Target, a zinc-binding protein from Burkholderiales: MVYACSGCSSVAQLANAFAVRLDRSGQAEMSCISGVGGRVPALTRIAQSGRPILAIDGCQLACVKACLEGVGVVASRHLVLNRIGATKRQHGECTEAEEAATWQSIRLALSEILLVPESMAGN

Starting binder, a 117-residue nanobody (VHH): EVQLVESGGGLVQPGGSLTLSCAASGFTSSYRLTAWYRQAPGKKRELVAFIALDGEPVYMDSVKGRFTISRDNAKNSVYLQMNSLRAEDTAVYYCAAILVRTVEQSWGQGTLVTVSS

Predicted complex (target, then binder):
């Protein structure tokens, strides 16, 4: 599962774009963080399913993390884009270089959730 | 039933090149990743590279710039082109498929790559 920030900032919109990109490429299933925050029963059940979760926040307010914690869920990996190479900008957008660099961090985090060999899987 | 068969391993000199192939069958879902792993003697199996169904690759730092992963959807095959090989690349190489929704892993038998003069 992937959950992304949907806030108004440049980094929040980048987080959402990354989640959509993962879903459309078949690398993760995106679900609705607003439904988790609003305690919609069907969407809360999906979040609580025990599937591995990648949570993508744009900034340190960590709204995605907070929504998941509100229903007793801890993400398998949590990334904050403005801590890993993207700059939060008022009236601006992330650069192509920032997008490319942070996208690689997203792909590596996904690999740490999904691509751990069985001989290395903790128990 | 998912089946994966690796081929193309062998002995190669340092600086040489080798192409590994992974033929796949039996998939029922488009939500999957295909990956190459390797295991050197006495070491843990490690991820080398992976590729999504849309052909977008990711490489680990140890092989970035030297290895290329690609796919041929018509043949249900994934390839690992290995260039500028080093002695530390010596390992058994495994092809694996990961179903994204269930996290189920399917593995091939492995193919040995030896880089030695």
């Amino acid at each position: 599962m992937v959950y992304a920030c949907s806030g108004c900032s440049s980094v929040a919109q980048l987080a959402n774009a990354f989640a959509v990109r993962l879903d459309r490429s078949g690398q993760a299933e995106m679900s609705c963080i607003s439904g988790v925050g609003g305690r919609v029963p069907a969407l809360t059940r999906i979040a609580q399913s025990g599937r591995p979760i990648l949570a993508i926040d744009g900034c340190q307010l960590a709204c995605v993390k907070a929504c998941l914690e509100g229903v007793g869920v801890v993400a398998s990996r949590h990334l904050v884009l403005n801590r890993i190479g993207a700059t939060k900008r008022q009236h601006g957008e992330c650069t192509e270089a920032e997008e490319a660099a942070t996208w690689q961090s997203i792909r590596l985090a996904l690999s740490e959730i999904l691509l751990v060999p069985e001989s290395m899987a903790g128990n | 039933e998912v089946q994966l068969v690796e081929s193309g391993g062998g002995l190669v000199q340092p600086g040489g090149s080798l192409t590994l192939s992974c033929a796949a069958s039996g998939f029922t879902s488009s939500y999957r990743l295909t990956a190459w792993y390797r295991q050197a003697p006495g070491k843990k199996r490690e991820l080398v590279a992976f590729i999504a169904l849309d052909g977008e690759p990711v490489y680990m730092d140890s092989v970035k710039g030297r290895f290329t992963i690609s796919r041929d959807n018509a043949k249900n095959s994934v390839y690992l082109q290995m260039n500028s090989l080093r002695a530390e690349d010596t390992a058994v190489y495994y092809c694996a498929a990961i179903l994204v929704r269930t996290v189920e892993q399917s593995w091939g038998q492995g193919t040995l790559v030896t880089v030695s003069s």

The site joined two main stretches of the target. One, from Arg21 to Glu29, ran from a helix into a loop and was largely polar. The other included a helix carrying Trp103, Arg107, Ser111 and Leu114, followed by a hydrophobic loop segment, Leu115 to Pro117. Target Arg51 and Pro52 contributed from another loop.

All structures and outcomes described here were computed rather than measured. Numbering is sequential along each chain and follows no antibody scheme. Each design was made from, and compared with, the best binder so far, called the parent sequence.

## Design 1: Tyr31Trp and Glu56Trp

Binder Tyr31, in CDR1, lay against target Gly26 and Glu29. Glu56, in CDR2, formed salt bridges with target Arg21 and Arg107 and a hydrogen bond to Trp103. Replacing both with tryptophan was predicted to be strongly affinity-reducing, and neither edit was kept. No reliable binding pose emerged. Losing the acid between two arginines was a plausible cause, though added bulk at either position may have contributed.

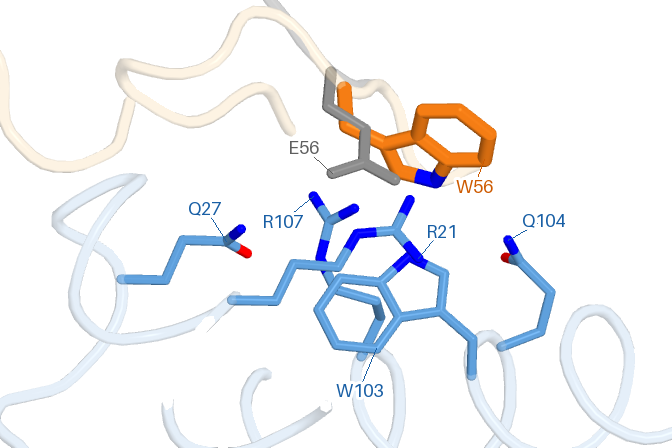
Glu56Trp laid onto the parent's pose, with the old side chain gray, the new one orange and target residues, including Arg21, Trp103 and Arg107, blue. The close-ups each come from a single predicted structure, whose polar contacts are dashed; only those that persist from model to model count as bonds in the text.

## Design 2: Arg32Gln and Phe50Tyr

Binder Arg32, in CDR1, only grazed target Gly26, while Phe50, in CDR2, rested on target Arg107, Ser111 and Leu115. Applied together, the edits were predicted to benefit binding, and both entered the parent sequence. Gln32 made a backbone-to-backbone hydrogen bond with Gly26. Tyr50 stayed against Ser111 and Leu115 and hydrogen-bonded to the Arg107 backbone. Either edit could have supplied the gain.

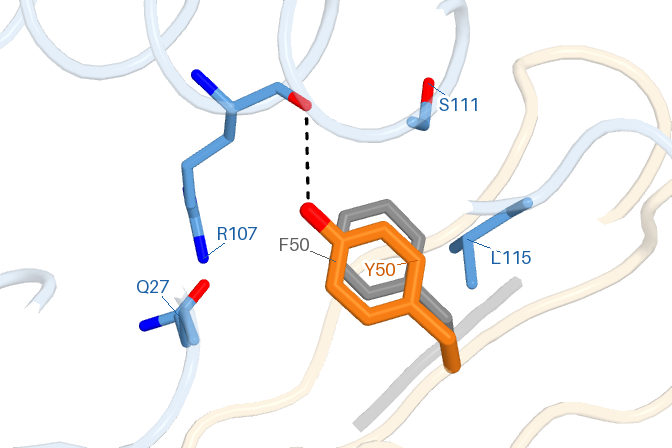
Phe50Tyr beside target Gln27, Arg107, Ser111 and Leu115.

## Design 3: Tyr31Asn and Glu56Arg

Binder Tyr31 now hydrogen-bonded to target Asp23 and covered Gly26, Ala28 and Glu29, while binder Glu56 still paired with target Arg21 and Arg107. The variant was expected to be far less able to bind and was set aside. It could not be placed with confidence. A positive charge facing two arginines probably caused repulsion, and asparagine offered much less surface than the ring.

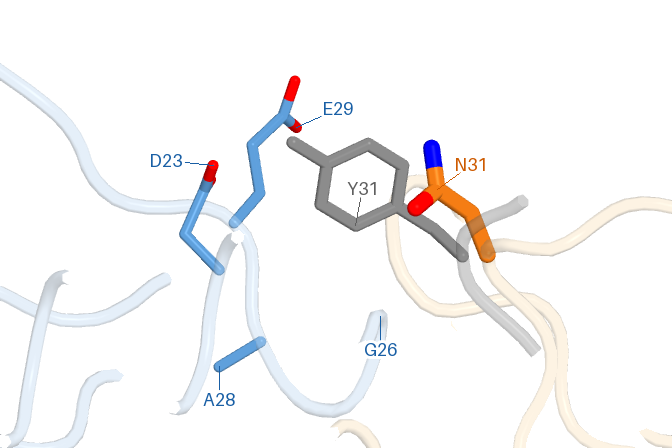
Tyr31Asn overlaid on the parent's pose, near target Asp23, Gly26, Ala28 and Glu29.

## Design 4: Tyr50Asp and Pro57Leu

Both CDR2 residues hydrogen-bonded with target Arg107, Pro57 through its backbone, and Tyr50 also touched target Ser111 and Leu115. In this variant, the modelled interaction was greatly weakened, so the parent sequence stood. The pose was uncertain. Burying a charge near Leu115 may have been costly, as may removing proline's restraint on the backbone.

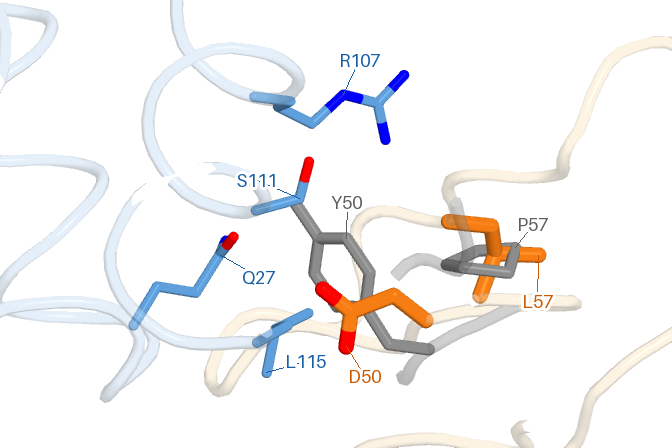
Tyr50Asp and Pro57Leu overlaid on the parent's pose, near target Arg107, Ser111 and Leu115.

## Design 5: Tyr50Phe and Ile98Ser

Binder Tyr50 bonded to the backbone of target Arg107 and shared target Leu115 with Ile98 of CDR3. The computed effect was highly unfavorable for binding, and the pair was dropped. No dependable pose was found. Because the starting binder had accommodated Phe50, suspicion fell on placing a small, polar serine against Leu115, although that edit was not tested alone.

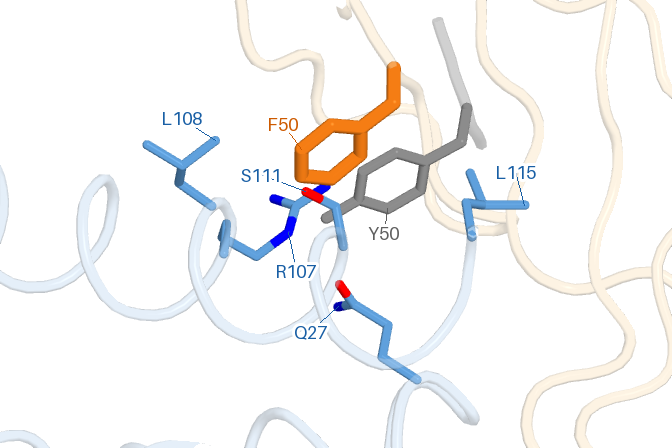
Tyr50Phe among target Gln27, Arg107, Leu108, Ser111 and Leu115.

## Design 6: Val103Tyr and Gln105Tyr

In CDR3, Val103 touched target Pro52, and Gln105 hydrogen-bonded to the backbone of target Val116 and Glu118. The edits were predicted to be affinity-reducing and were not kept. Tyr103 reached target Leu114 as well as Pro52, while Tyr105 bonded to the Leu114 backbone. Binder Val100 lost its contact with that leucine, suggesting that the rings displaced existing packing.

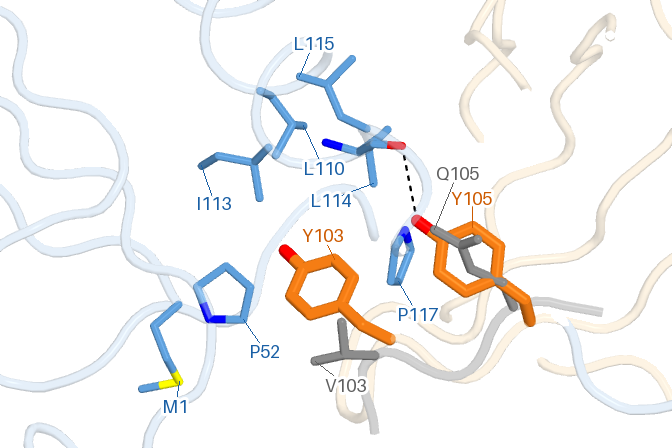
Val103Tyr and Gln105Tyr near target Pro52, Leu114, Leu115 and Pro117.

## Design 7: Val58Ala

Val58, in CDR2, leaned on target Arg107. Applied to this binder, Val58Ala was predicted to be beneficial, and it joined the parent sequence. Alanine hardly reached Arg107, but binder Tyr50 gained packing and a hydrogen bond there, and binder Glu56 gained a backbone hydrogen bond. The smaller side chain apparently let the arginine settle against these neighbors.

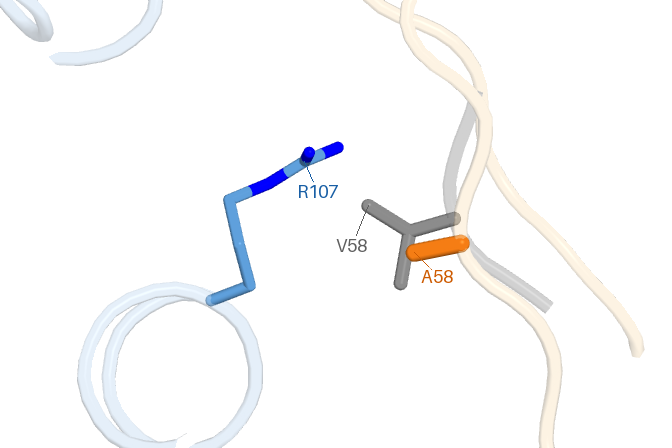
Val58Ala beside target Arg107.

## Design 8: Ala52Thr

Ala52, in CDR2, sat against target Gln27. The Ala52Thr variant was expected to be less able to bind, so alanine stayed. Threonine still touched Gln27, but binder Leu33 lost target Leu115, and binder Glu56 lost its backbone bond to target Arg107. The branched side chain may have nudged the surfaces apart.

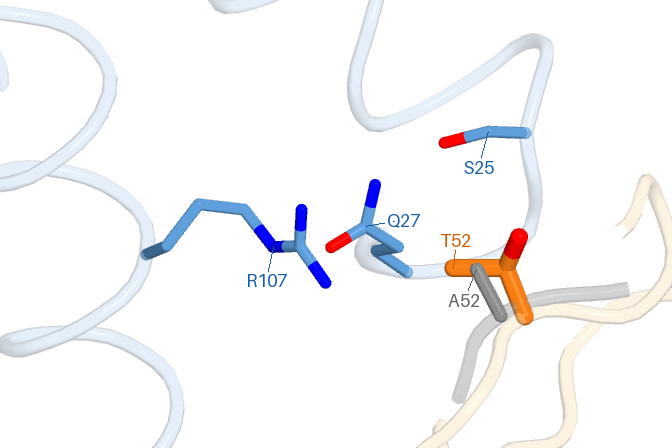
Ala52Thr with target Ser25, Gln27 and Arg107.

## Design 9: Pro57Asp

Binder Pro57 by now only brushed target Arg107. In the Pro57Asp variant, the predicted interaction was roughly preserved, and the parent sequence remained unchanged. Asp57 made a backbone hydrogen bond to Arg107, but no salt bridge, while binder Tyr50 lost its contacts with that arginine. Gains and losses seemed to cancel.

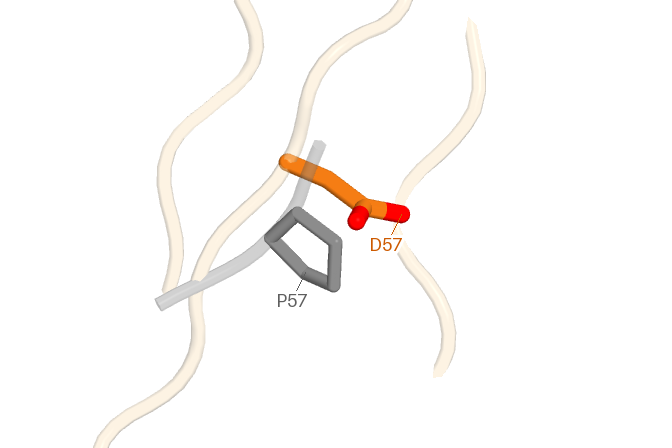
Pro57Asp, with no target residue close enough to be drawn.

## Design 10: Tyr31Ser and Leu53Ile

Binder Tyr31 spanned target Asp23, Gly26, Ala28 and Glu29, whereas Leu53, in CDR2, scarcely met target Ser25. The computed effect on binding was very unfavorable, and neither edit was retained. No trustworthy pose resulted. Losing the ring seemed a likelier cause than the conservative edit at the rim, but the two were not separated.

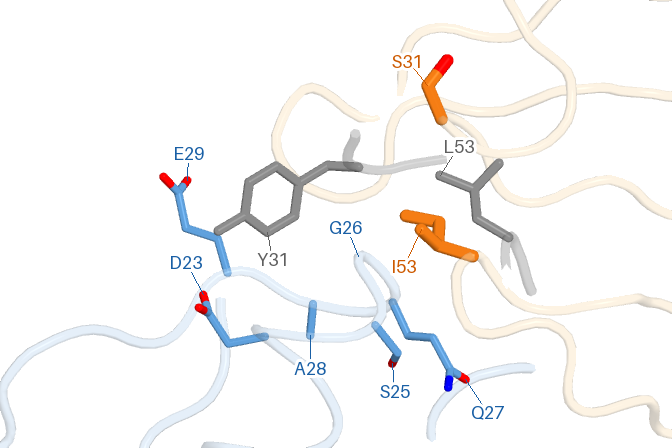
Tyr31Ser and Leu53Ile overlaid on the parent's pose, near target Asp23, Ser25, Gly26 and Glu29.

## Design 11: Leu33Tyr

Leu33, in CDR1, touched target Gln27 and Leu115, linking the two main stretches of the site. The edit was predicted to be sharply affinity-reducing and was discarded. The variant had no well-defined pose. Tyrosine was probably too large for a space that had held an aliphatic side chain.

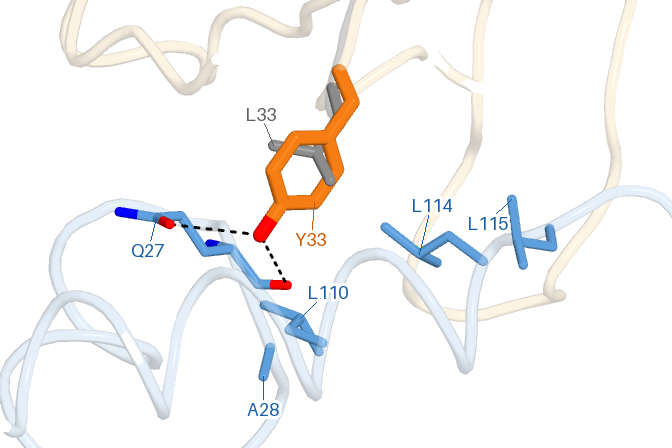
Leu33Tyr among target Gln27, Ala28, Leu110, Leu114 and Leu115.

## Design 12: Tyr50Arg and Ala52Gly

Binder Tyr50 engaged target Arg107, Ser111 and Leu115, and binder Ala52 met target Gln27. Together, the edits were predicted to be severely detrimental to binding and were not carried forward. The binder's placement was unreliable. Arg50 may have repelled Arg107, while glycine would have removed a methyl contact and loosened CDR2.

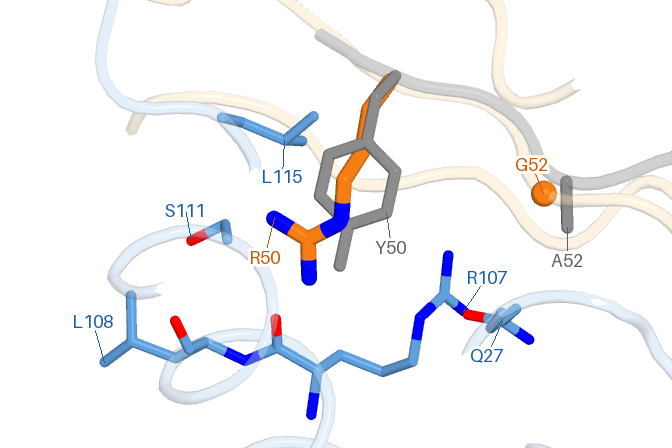
Tyr50Arg and Ala52Gly overlaid on the parent's pose, near target Gln27, Arg107, Ser111 and Leu115.

## Design 13: Gln32Asn and Glu104Tyr

Binder Gln32 shared a backbone hydrogen bond with target Gly26, while Glu104, in CDR3, had no lasting target contact. The edits were expected to leave the binder much less able to bind and were dropped. Asn32 touched Gly26 and bonded to its backbone, but binder Tyr31 lost its hold on target Asp23 and Gly26. A shift in CDR1 could explain the result. Tyr104 made no steady contact, though an indirect effect remained possible.

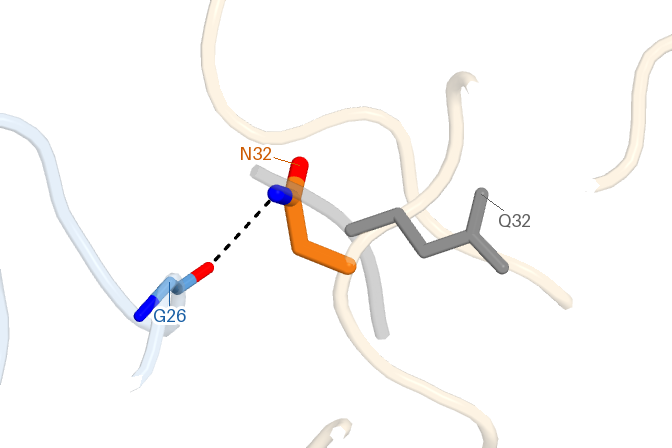
Gln32Asn beside target Gly26.

## Design 14: Leu33Ile and Tyr50Phe

Binder Leu33 lay against target Gln27 and Leu115, and binder Tyr50 hydrogen-bonded to target Arg107 while touching Ser111 and Leu115. In this variant, the modelled interaction was strengthened, and both edits entered the parent sequence. Ile33 and Phe50 kept the same packing partners, while the tyrosine's hydrogen bonds disappeared. The contacts did not explain the gain, and neither edit could be credited alone.

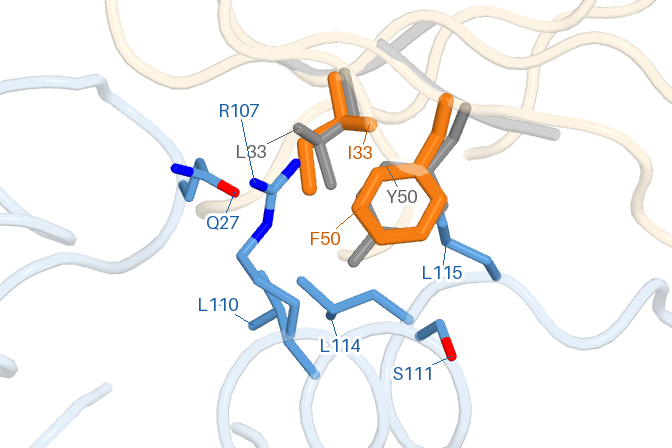
Leu33Ile and Tyr50Phe with target Gln27, Arg107, Ser111, Leu114 and Leu115.

## Design 15: Gln32Phe and Glu56Trp

Binder Gln32 bonded to the backbone of target Gly26, and binder Glu56 held target Arg21, Trp103 and Arg107. The predicted effect was strongly unfavorable for binding, so the parent sequence stood. No credible pose emerged. As in Design 1, loss of the salt bridges was a likely cause, again confounded by a second edit.

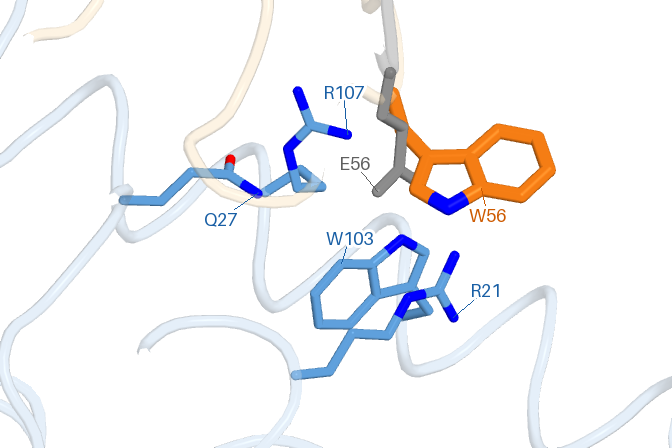
Glu56Trp overlaid on the parent's pose, near target Arg21, Gln27, Trp103 and Arg107.

## Design 16: Phe50Gly and Val100Thr

Binder Phe50 covered target Arg107, Ser111 and Leu115, while Val100, in CDR3, contacted target Gln27, Ala28 and Leu114. The pair was computed to be heavily affinity-reducing and was not kept. The pose could not be established. Removing the ring probably left a cavity, and threonine may have added unwelcome polarity beside Leu114.

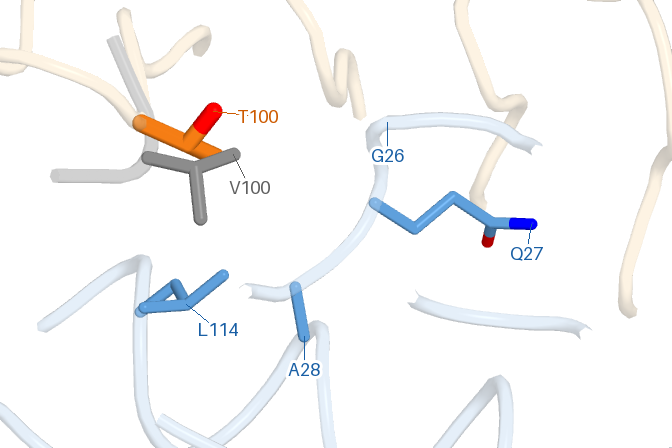
Val100Thr near target Gly26, Gln27, Ala28 and Leu114.

## The best design and what the target favored

Design 14 was the best overall, with predicted binding far better than the start's and a confidently modelled interface. It carried Arg32Gln, Leu33Ile and Val58Ala, with position 50 back at phenylalanine.

Final sequence: EVQLVESGGGLVQPGGSLTLSCAASGFTSSYQITAWYRQAPGKKRELVAFIALDGEPAYMDSVKGRFTISRDNAKNSVYLQMNSLRAEDTAVYYCAAILVRTVEQSWGQGTLVTVSS

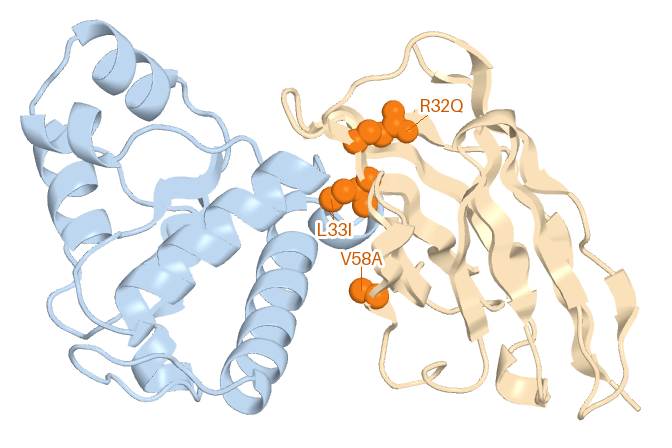
The final complex, with the target pale blue, the binder pale orange and side chains that differ from the start shown as orange spheres.

The predictions favored a hydrophobic cluster around target Leu115, formed by binder Ile33, Phe50 and Ile98 with the unedited framework residues Tyr37 and Leu47. Binder Val100 extended it to target Leu114. Position 33 suited a branched aliphatic residue and did not tolerate tyrosine. Position 50 suited an aromatic ring, with the hydroxyl dispensable.

On the polar side, they favored binder Glu56 between target Arg21 and Arg107, binder Tyr31 across target Asp23 and the following loop, and binder Gln32 beside target Gly26. Small residues suited the nearby CDR2 positions, where alanine outperformed threonine at 52 and valine at 58.

The predictions argued against positive charge facing target Arg107, small or polar replacements in the hydrophobic cluster, replacing binder Tyr31 or Glu56, and paired tyrosines at binder positions 103 and 105. Those cautions rested on double edits. The cleanest evidence came from single edits at binder positions 33, 52 and 58, where the bulkier side chain was each time predicted to bind less well.